# Mutating a minibinder against a bacterial repressor

The target is a bacterial metal/formaldehyde-sensitive transcriptional repressor.

Target sequence: MSHTQKSKSKLLGRIRRIRRIKGQSVAIEASLEGDPECMALLQQIAALKGAVNGLMKEVLEEHIKEHLGAEDMTQQQRQQEIEDVLSILKTYMK

Starting binder sequence: PTVRETAEADNAAWEAEGLTNEQMLRRHFQNFMDAIEAGDKEMTRRTLKAVYYFIIHKIFGMSPEEASRS

Modelled complex:
Amino acid sequence: MSHTQKSKSKLLGRIRRIRRIKGQSVAIEASLEGDPECMALLQQIAALKGAVNGLMKEVLEEHIKEHLGAEDMTQQQRQQEIEDVLSILKTYMK
Amino acid sequence: PTVRETAEADNAAWEAEGLTNEQMLRRHFQNFMDAIEAGDKEMTRRTLKAVYYFIIHKIFGMSPEEASRS
Repeated sequence: MSHTQKSKSKLLGRIRRIRRIKGQSVAIEASLEGDPECMALLQQIAALKGAVNGLMKEVLEEHIKEHLGAEDMTQQQRQQEIEDVLSILKTYMK
Repeated sequence: PTVRETAEADNAAWEAEGLTNEQMLRRHFQNFMDAIEAGDKEMTRRTLKAVYYFIIHKIFGMSPEEASRS
């Protein structure tokens, strides 16, 4: 599989993920318009949070594997990418 | 030893030293940079794998089985 087809396949998978997140948001909106049970609403919110985190993990893992390991990247460029990754991850490092 | 076993031993030692998750991740990144500078391709691969396992398990809280599935 070529680089272009690999990249397109990954893009399509991420579009499917974002479409699922969009659908989960619509479902929460519908629940709020009714009289939702609190625990059911919390479960819907937790599922949405998990889906967003899942997308974030996938994109970040790809960035690390494909960018930081690239042979054509200088050590100075790698150090800058490492600091960028740490900056993004700081909200999760509690 | 496996990458996971080595990384978990490092993590445990650094936790005992009182390092935060950010400080431990910086240690894993430093090991990766050291391996690249040494030209050691096998250690480069192992240390990069340790970085992403740390992110998955310690930062995002996934189990080893969940992480290996993706």

All structures and binding outcomes here are computed, and none has been measured.

## F32W+M33Y

Problem: The starting binder is our first reference, the best design so far. Would F32W+M33Y help or hurt its interaction with the target?

Solution: It is predicted to hurt badly. On binder helix 2, Phe32 rests against target Leu68 and Arg78, while Met33 meets target Gln75, Arg78 and Ile82. The mutant cannot be placed reliably on the target, perhaps because enlarging both neighbours crowds this patch.

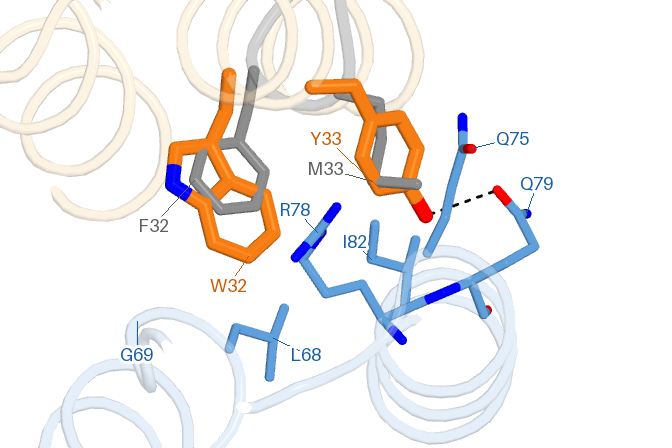
F32W+M33Y near target Leu68, Gln75, Arg78 and Ile82, with old side chains gray, new ones orange and target residues blue. Throughout, dashed lines are the polar contacts of just the one model drawn; some don't hold up in repeat predictions, and the text doesn't count them.

## E22Y+F29A+F60M

Problem: Does E22Y+F29A+F60M improve binding over the reference?

Solution: No, predicted binding declines. In the reference, Glu22 touches target Met93, Phe29 sits among target Leu68, Ile82 and Leu86, and Phe60 on helix 3 meets target Lys57, Leu60, Leu89 and Tyr92. The mutant's placement is uncertain, but losing both phenyl rings probably sacrifices hydrophobic packing.

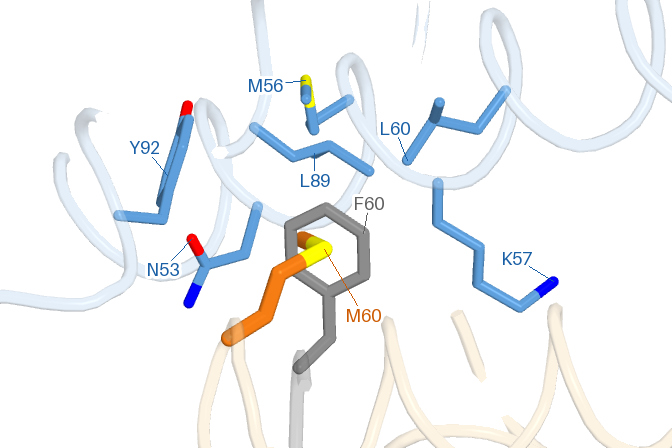
F60M near target Lys57, Leu60, Leu89 and Tyr92.

## I59Y+M62Q

Problem: Would I59Y+M62Q be worth keeping?

Solution: Not especially; predicted binding barely changes, and the reference stays. At the end of binder helix 3, Tyr59 trades isoleucine's contacts with target Tyr92 and Met93 for target Leu89. In the following loop, Gln62 only grazes target Lys57, where methionine packed. Binder Tyr52 gains a hydrogen bond to target Glu61 but leaves target Lys65, so gains and losses may cancel.

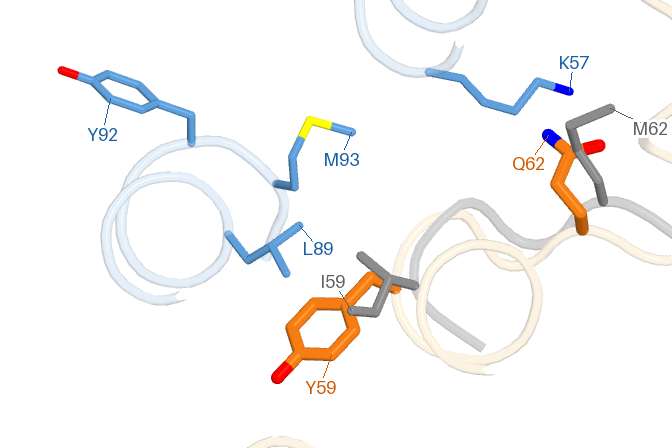
I59Y+M62Q beside target Lys57, Leu89, Tyr92 and Met93.

## F29M+M33N+I36E

Problem: Does F29M+M33N+I36E reduce binding?

Solution: Yes, predicted binding falls sharply. Binder Phe29 and Met33 share target Ile82, and binder Ile36 lies against target Gln75 and Arg78. No dependable complex emerges for the mutant. Asparagine and glutamate are costly to withdraw from water, so they may suit this packed face of helix 2 poorly.

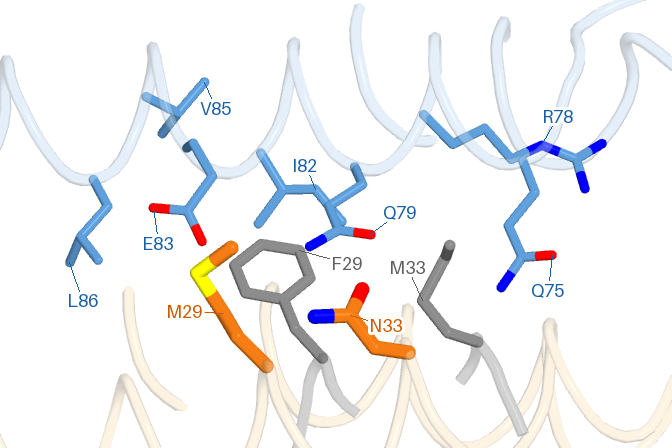
F29M+M33N near target Gln75, Arg78, Ile82 and Leu86.

## L48F+I55R

Problem: Does L48F+I55R bind less or more avidly than the reference?

Solution: Far less avidly, by prediction. On binder helix 3, Leu48 touches target Ile64 and Ile55 touches target Leu89. The new contacts are uncertain, but arginine would bring a charge against a hydrophobic side chain, and phenylalanine may be too bulky at position 48.

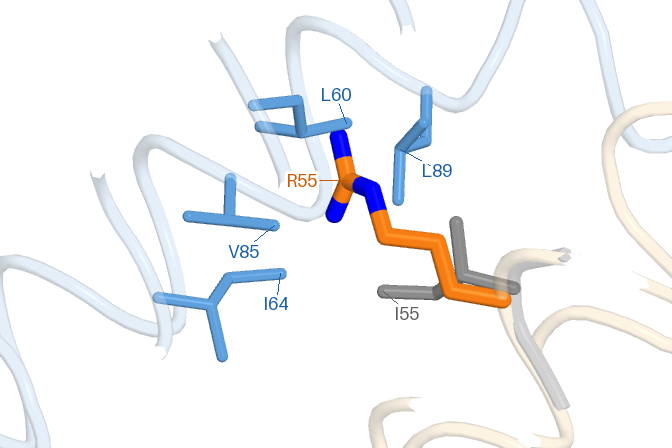
I55R, laid onto the reference pose, near target Leu60, Ile64, Val85 and Leu89.

## F29M+E37S

Problem: Could F29M+E37S weaken the interaction?

Solution: Yes, it is expected to, and the binder's position becomes unclear. Binder Glu37 hardly reaches target Gln75, so the well-packed Phe29 is the likelier loss. Methionine is hydrophobic too, which suggests that the ring's shape and rigidity matter.

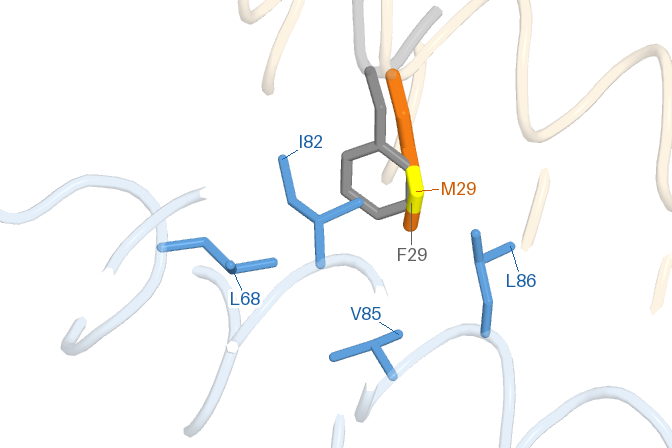
F29M among target Leu68, Ile82, Val85 and Leu86.

## F29W+I55N

Problem: Would F29W+I55N help or hurt?

Solution: It is predicted to hurt severely, leaving no convincing bound arrangement. Tryptophan may not fit the space binder Phe29 fills between target Leu68, Ile82 and Leu86. Binder Asn55 would also offer a polar amide to target Leu89, and either change could be responsible.

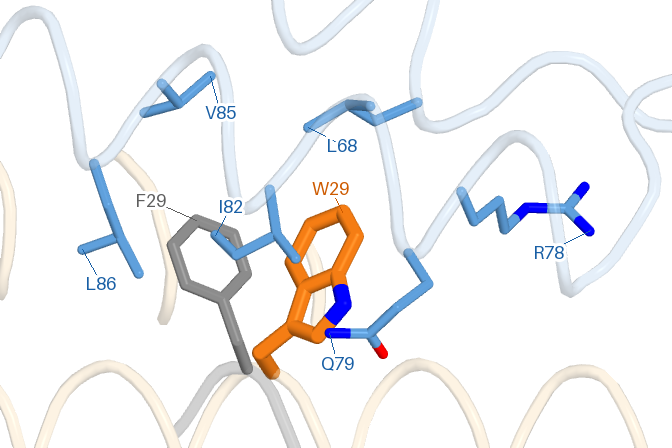
F29W near target Leu68, Ile82, Val85 and Leu86.

## K41Y+F60Y

Problem: Compared with the reference, has K41Y+F60Y improved binding?

Solution: No, computed binding has declined. Replacing Lys41 on binder helix 3 removes the charge behind its salt bridge to target Glu71. Binder Tyr60 adds a hydroxyl that might lack a partner near target Leu60 and Leu89, though the modelled complex is too uncertain to tell.

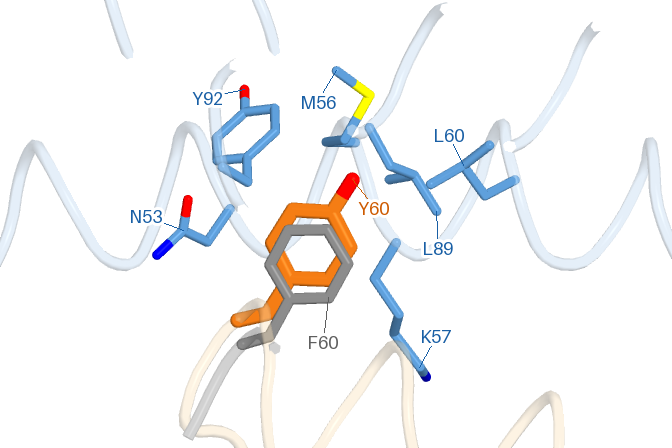
F60Y near target Lys57, Leu60, Leu89 and Tyr92.

## I59V+M62G+R69E

Problem: If I59V+M62G+R69E were adopted, would it be worth keeping?

Solution: Yes, predicted binding improves, and this mutant becomes the reference. The smaller binder Val59 still meets target Tyr92 and Met93, and binder Leu25 now reaches that methionine too. In the binder's loop, Gly62 gives up most contact with target Lys57, while position 69 has no lasting target contact before or after. These contacts do not clearly explain the gain.

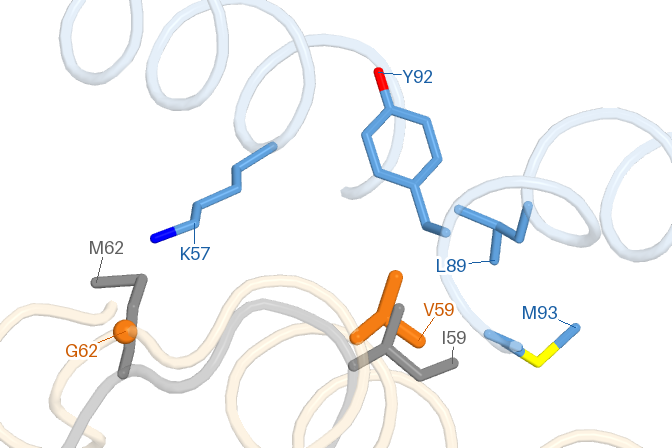
I59V+M62G beside target Lys57, Leu89, Tyr92 and Met93.

## F29H+Y52T

Problem: Does F29H+Y52T reduce binding?

Solution: Yes, it reduces predicted binding. Binder Phe29 now contacts target Leu68, Ile82, Val85 and Leu86, whereas histidine meets only Arg78 and Ile82 there. Binder Thr52 only skims target Glu61, against which tyrosine rested, and the whole binder shifts. A smaller, more polar ring probably anchors helix 2 less well.

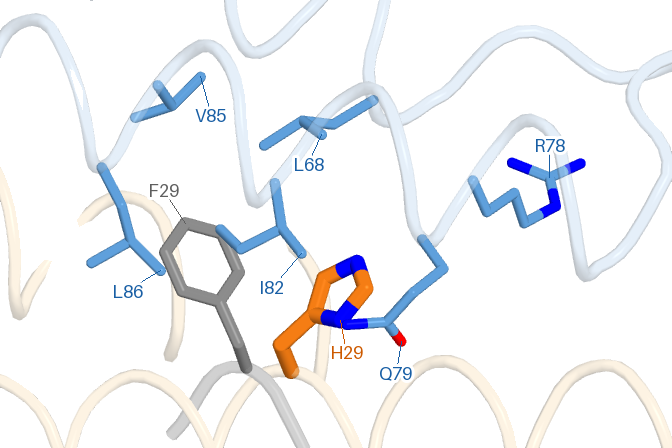
F29H near target Leu68, Arg78, Ile82 and Leu86.

## F32W+L48W+Y52K

Problem: Is F32W+L48W+Y52K a less or more avid binder than the reference?

Solution: Less avid, in the prediction. Binder Trp32 keeps target Leu68 but exchanges target Arg78 for Ile64. Binder Trp48 adds target Glu61 to its Ile64 contact, and binder Lys52 forms a salt bridge with that glutamate. The contacts look reasonable and leave the decline unexplained; a new salt bridge does not guarantee a gain.

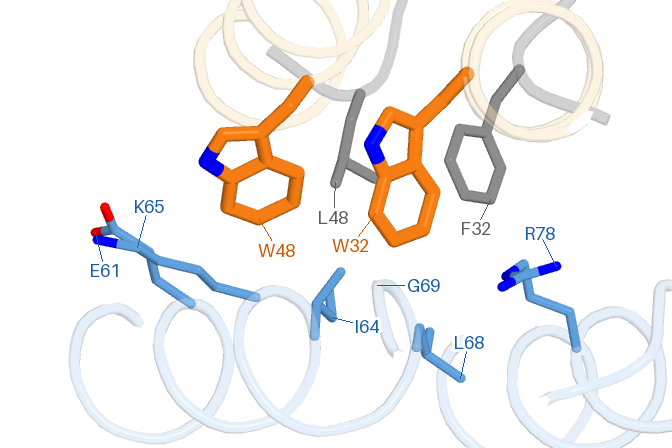
F32W+L48W near target Glu61, Ile64, Leu68 and Arg78.

## R26S+F29E

Problem: Could R26S+F29E weaken the interaction?

Solution: Yes, it is expected to weaken it greatly, and no reliable placement is found. On binder helix 2, Arg26 makes a salt bridge with target Glu83 and leans on target Leu86. Short, neutral serine cannot supply that bridge, while binder Glu29 would probably bury a charge in the hydrophobic patch.

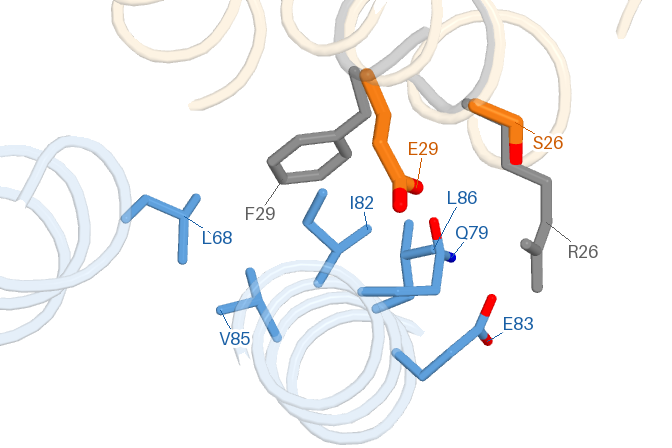
R26S+F29E, laid onto the reference pose, near target Leu68, Ile82, Glu83 and Leu86.

## I36V+F60A

Problem: Would I36V+F60A help or hurt?

Solution: It hurts predicted binding considerably. Binder Phe60 now lies among target Met56, Lys57, Leu89 and Tyr92, a space alanine would leave mostly empty. Trimming binder Ile36 beside target Gln75 and Arg78 seems milder, although the mutant gives no trustworthy structure to check.

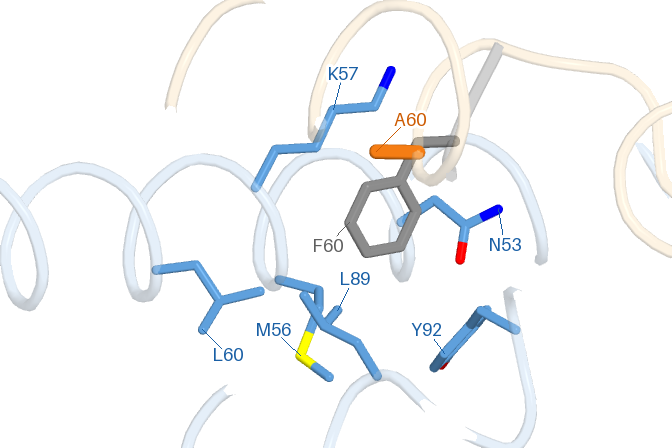
F60A near target Met56, Lys57, Leu89 and Tyr92.

## N21S+E22T+F29S

Problem: Does N21S+E22T+F29S bind better than the reference?

Solution: No, predicted binding declines steeply, with no clear bound position. Asn21 and Glu22, early in binder helix 2, both touch target Met93, which shorter side chains may miss. Binder Ser29 also puts a small polar group in place of the ring, plausibly the larger cost.

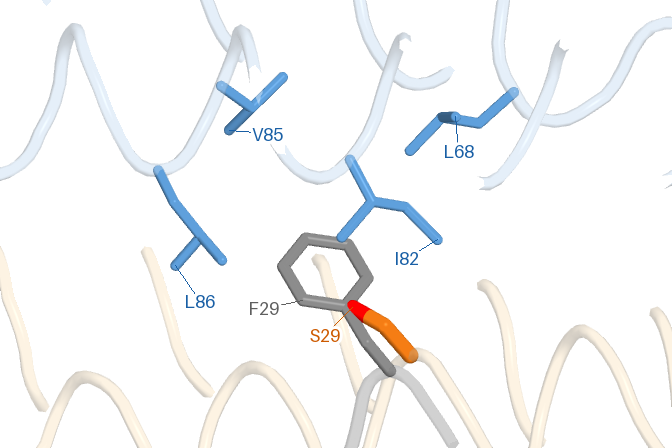
F29S among target Leu68, Ile82, Val85 and Leu86.

## N21E+F32Y

Problem: Would N21E+F32Y be worth adopting?

Solution: Yes, computed binding improves, making this the new reference. Binder Glu21 retains target Met93 and adds packing on target Lys94, with hydrogen bonds to its backbone. Binder Tyr32 keeps the old ring's contacts, reaches target Ile82, and hydrogen-bonds to target Arg78 and the backbone of target Leu68. Both mutations add polar interactions while preserving packing, so either or both may contribute.

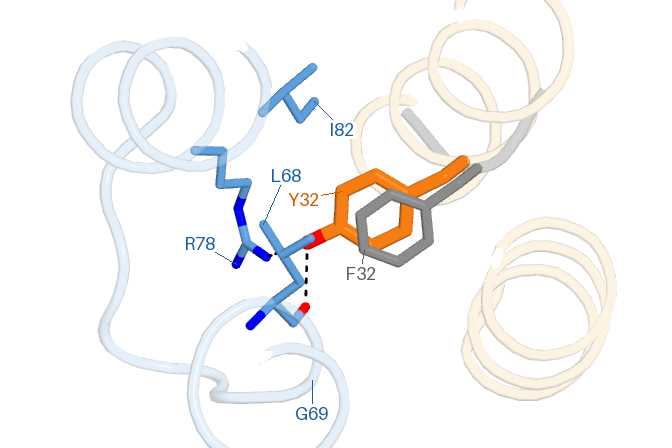
F32Y beside target Leu68, Gly69, Arg78 and Ile82.

## E22D+F60G

Problem: Does E22D+F60G reduce binding?

Solution: Yes, the predicted loss is large, and the complex is poorly defined. Binder Glu22 now forms a salt bridge with target Lys90, which the shorter aspartate may struggle to reach. Binder Gly60 removes the ring from target Met56, Lys57, Leu89 and Tyr92, probably undoing an anchor.

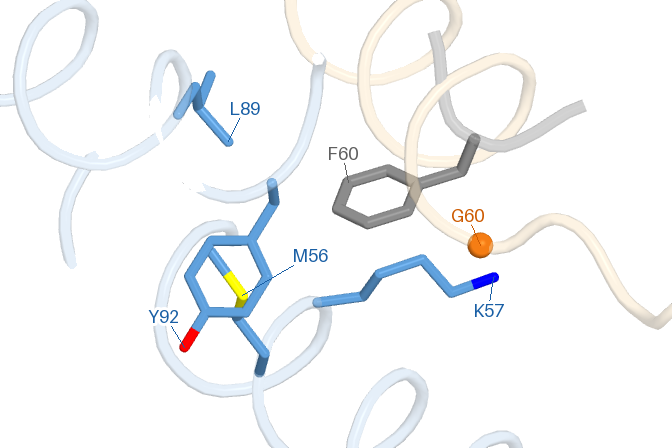
F60G near target Met56, Lys57, Leu89 and Tyr92.

## V51I+E69L

Problem: Does V51I+E69L bind less or more avidly than the reference?

Solution: About equally, by prediction, so neither mutation is kept. Position 51 on binder helix 3 only brushes target Ile64 with either side chain. Binder loop position 69 stays without a steady partner, so both changes probably have little to act on.

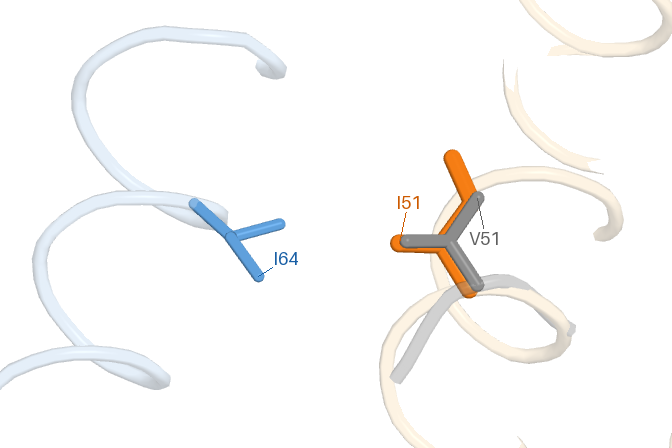
V51I beside target Ile64.

## E21D+F60W

Problem: Could E21D+F60W weaken the interaction?

Solution: Yes, it is predicted to weaken it greatly. Binder Asp21 keeps target Met93 but loses the packing and hydrogen bonds with target Lys94. Binder Trp60 touches target Asn53 and Met56 while giving up target Lys57, Leu89 and Tyr92. Aspartate appears too short for its site, and tryptophan too large for its own.

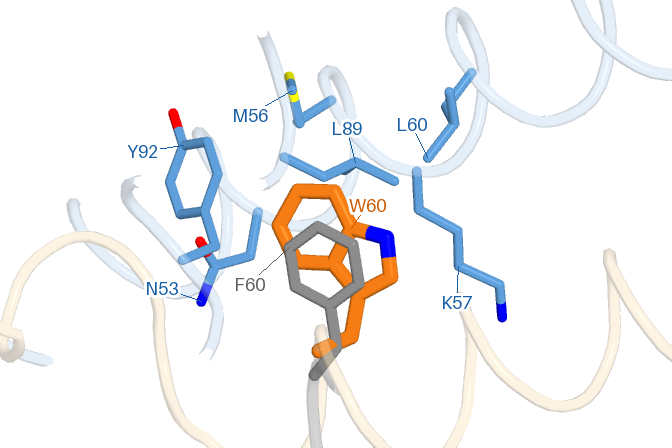
F60W near target Asn53, Met56, Lys57, Leu89 and Tyr92.

## I56G+G62M

Problem: Would I56G+G62M help or hurt?

Solution: It is predicted to help, and both mutations are kept. On binder helix 3, Gly56 largely surrenders isoleucine's contact with target Lys57, while the restored Met62 lies against target Asn53 and Lys57. Elsewhere, binder Phe29 gains target Ile64 but loses Leu86, and binder Tyr52 hydrogen-bonds to the backbone of target Glu61. The salt bridge to target Lys90 and the hydrogen bond to target Leu68 disappear. Since removing Met62 also accompanied a gain, its value may depend on context, such as the room Gly56 leaves.

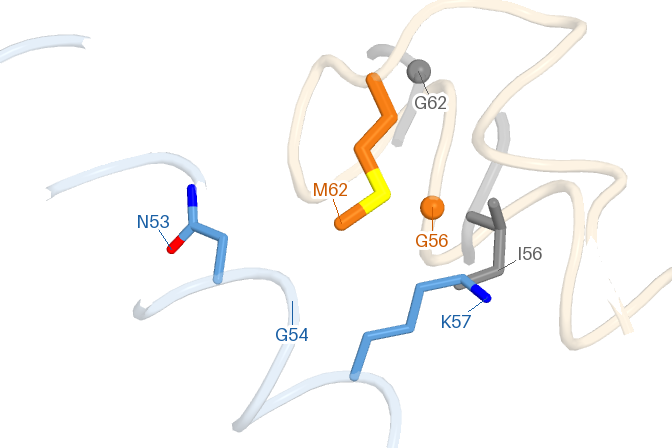
I56G+G62M beside target Asn53, Gly54 and Lys57.

## N21E+F32Y+I56G+I59V+R69E

The last reference ranks best in the series and is predicted to bind far better than the start. It carries these five net mutations, with position 62 back at methionine.

Final binder sequence: PTVRETAEADNAAWEAEGLTEEQMLRRHFQNYMDAIEAGDKEMTRRTLKAVYYFIGHKVFGMSPEEASES

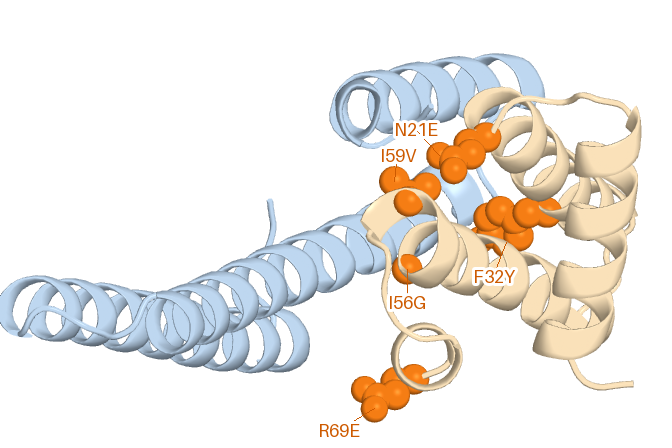
The whole final complex, with the target pale blue, the binder pale orange and side chains that differ from the start as orange spheres.

## What this target wants from a binder

The predictions favor two phenylalanine anchors. Binder Phe29 on helix 2 sits against target Ile64, Leu68, Ile82 and Val85, and binder Phe60 on helix 3 against target Asn53, Met56, Lys57, Leu89 and Tyr92. Every mutant replacing either ranks lower, even with another aromatic residue, although each also carries other mutations.

Around these anchors, the predictions favor hydrophobic binder side chains: Leu25 on target Leu86, Met33 on target Arg78 and Ile82, Ile55 on target Leu60 and Leu89, and a compact Val59 on target Leu89, Tyr92 and Met93. The preferred polar residues have long reach, with binder Arg26 pairing with target Glu83 and binder Glu21 bonding to the backbone of target Lys94. Tyrosine suits binder positions 32 and 52, beside target Leu68 and Glu61 respectively, though Tyr32's hydrogen bonds do not persist in the final model.

With the caution that no mutation is tested alone, the predictions argue against resizing either anchor, placing polar or charged groups at binder positions 29, 33 or 55, and introducing tryptophan at 32 or an aromatic ring at 48.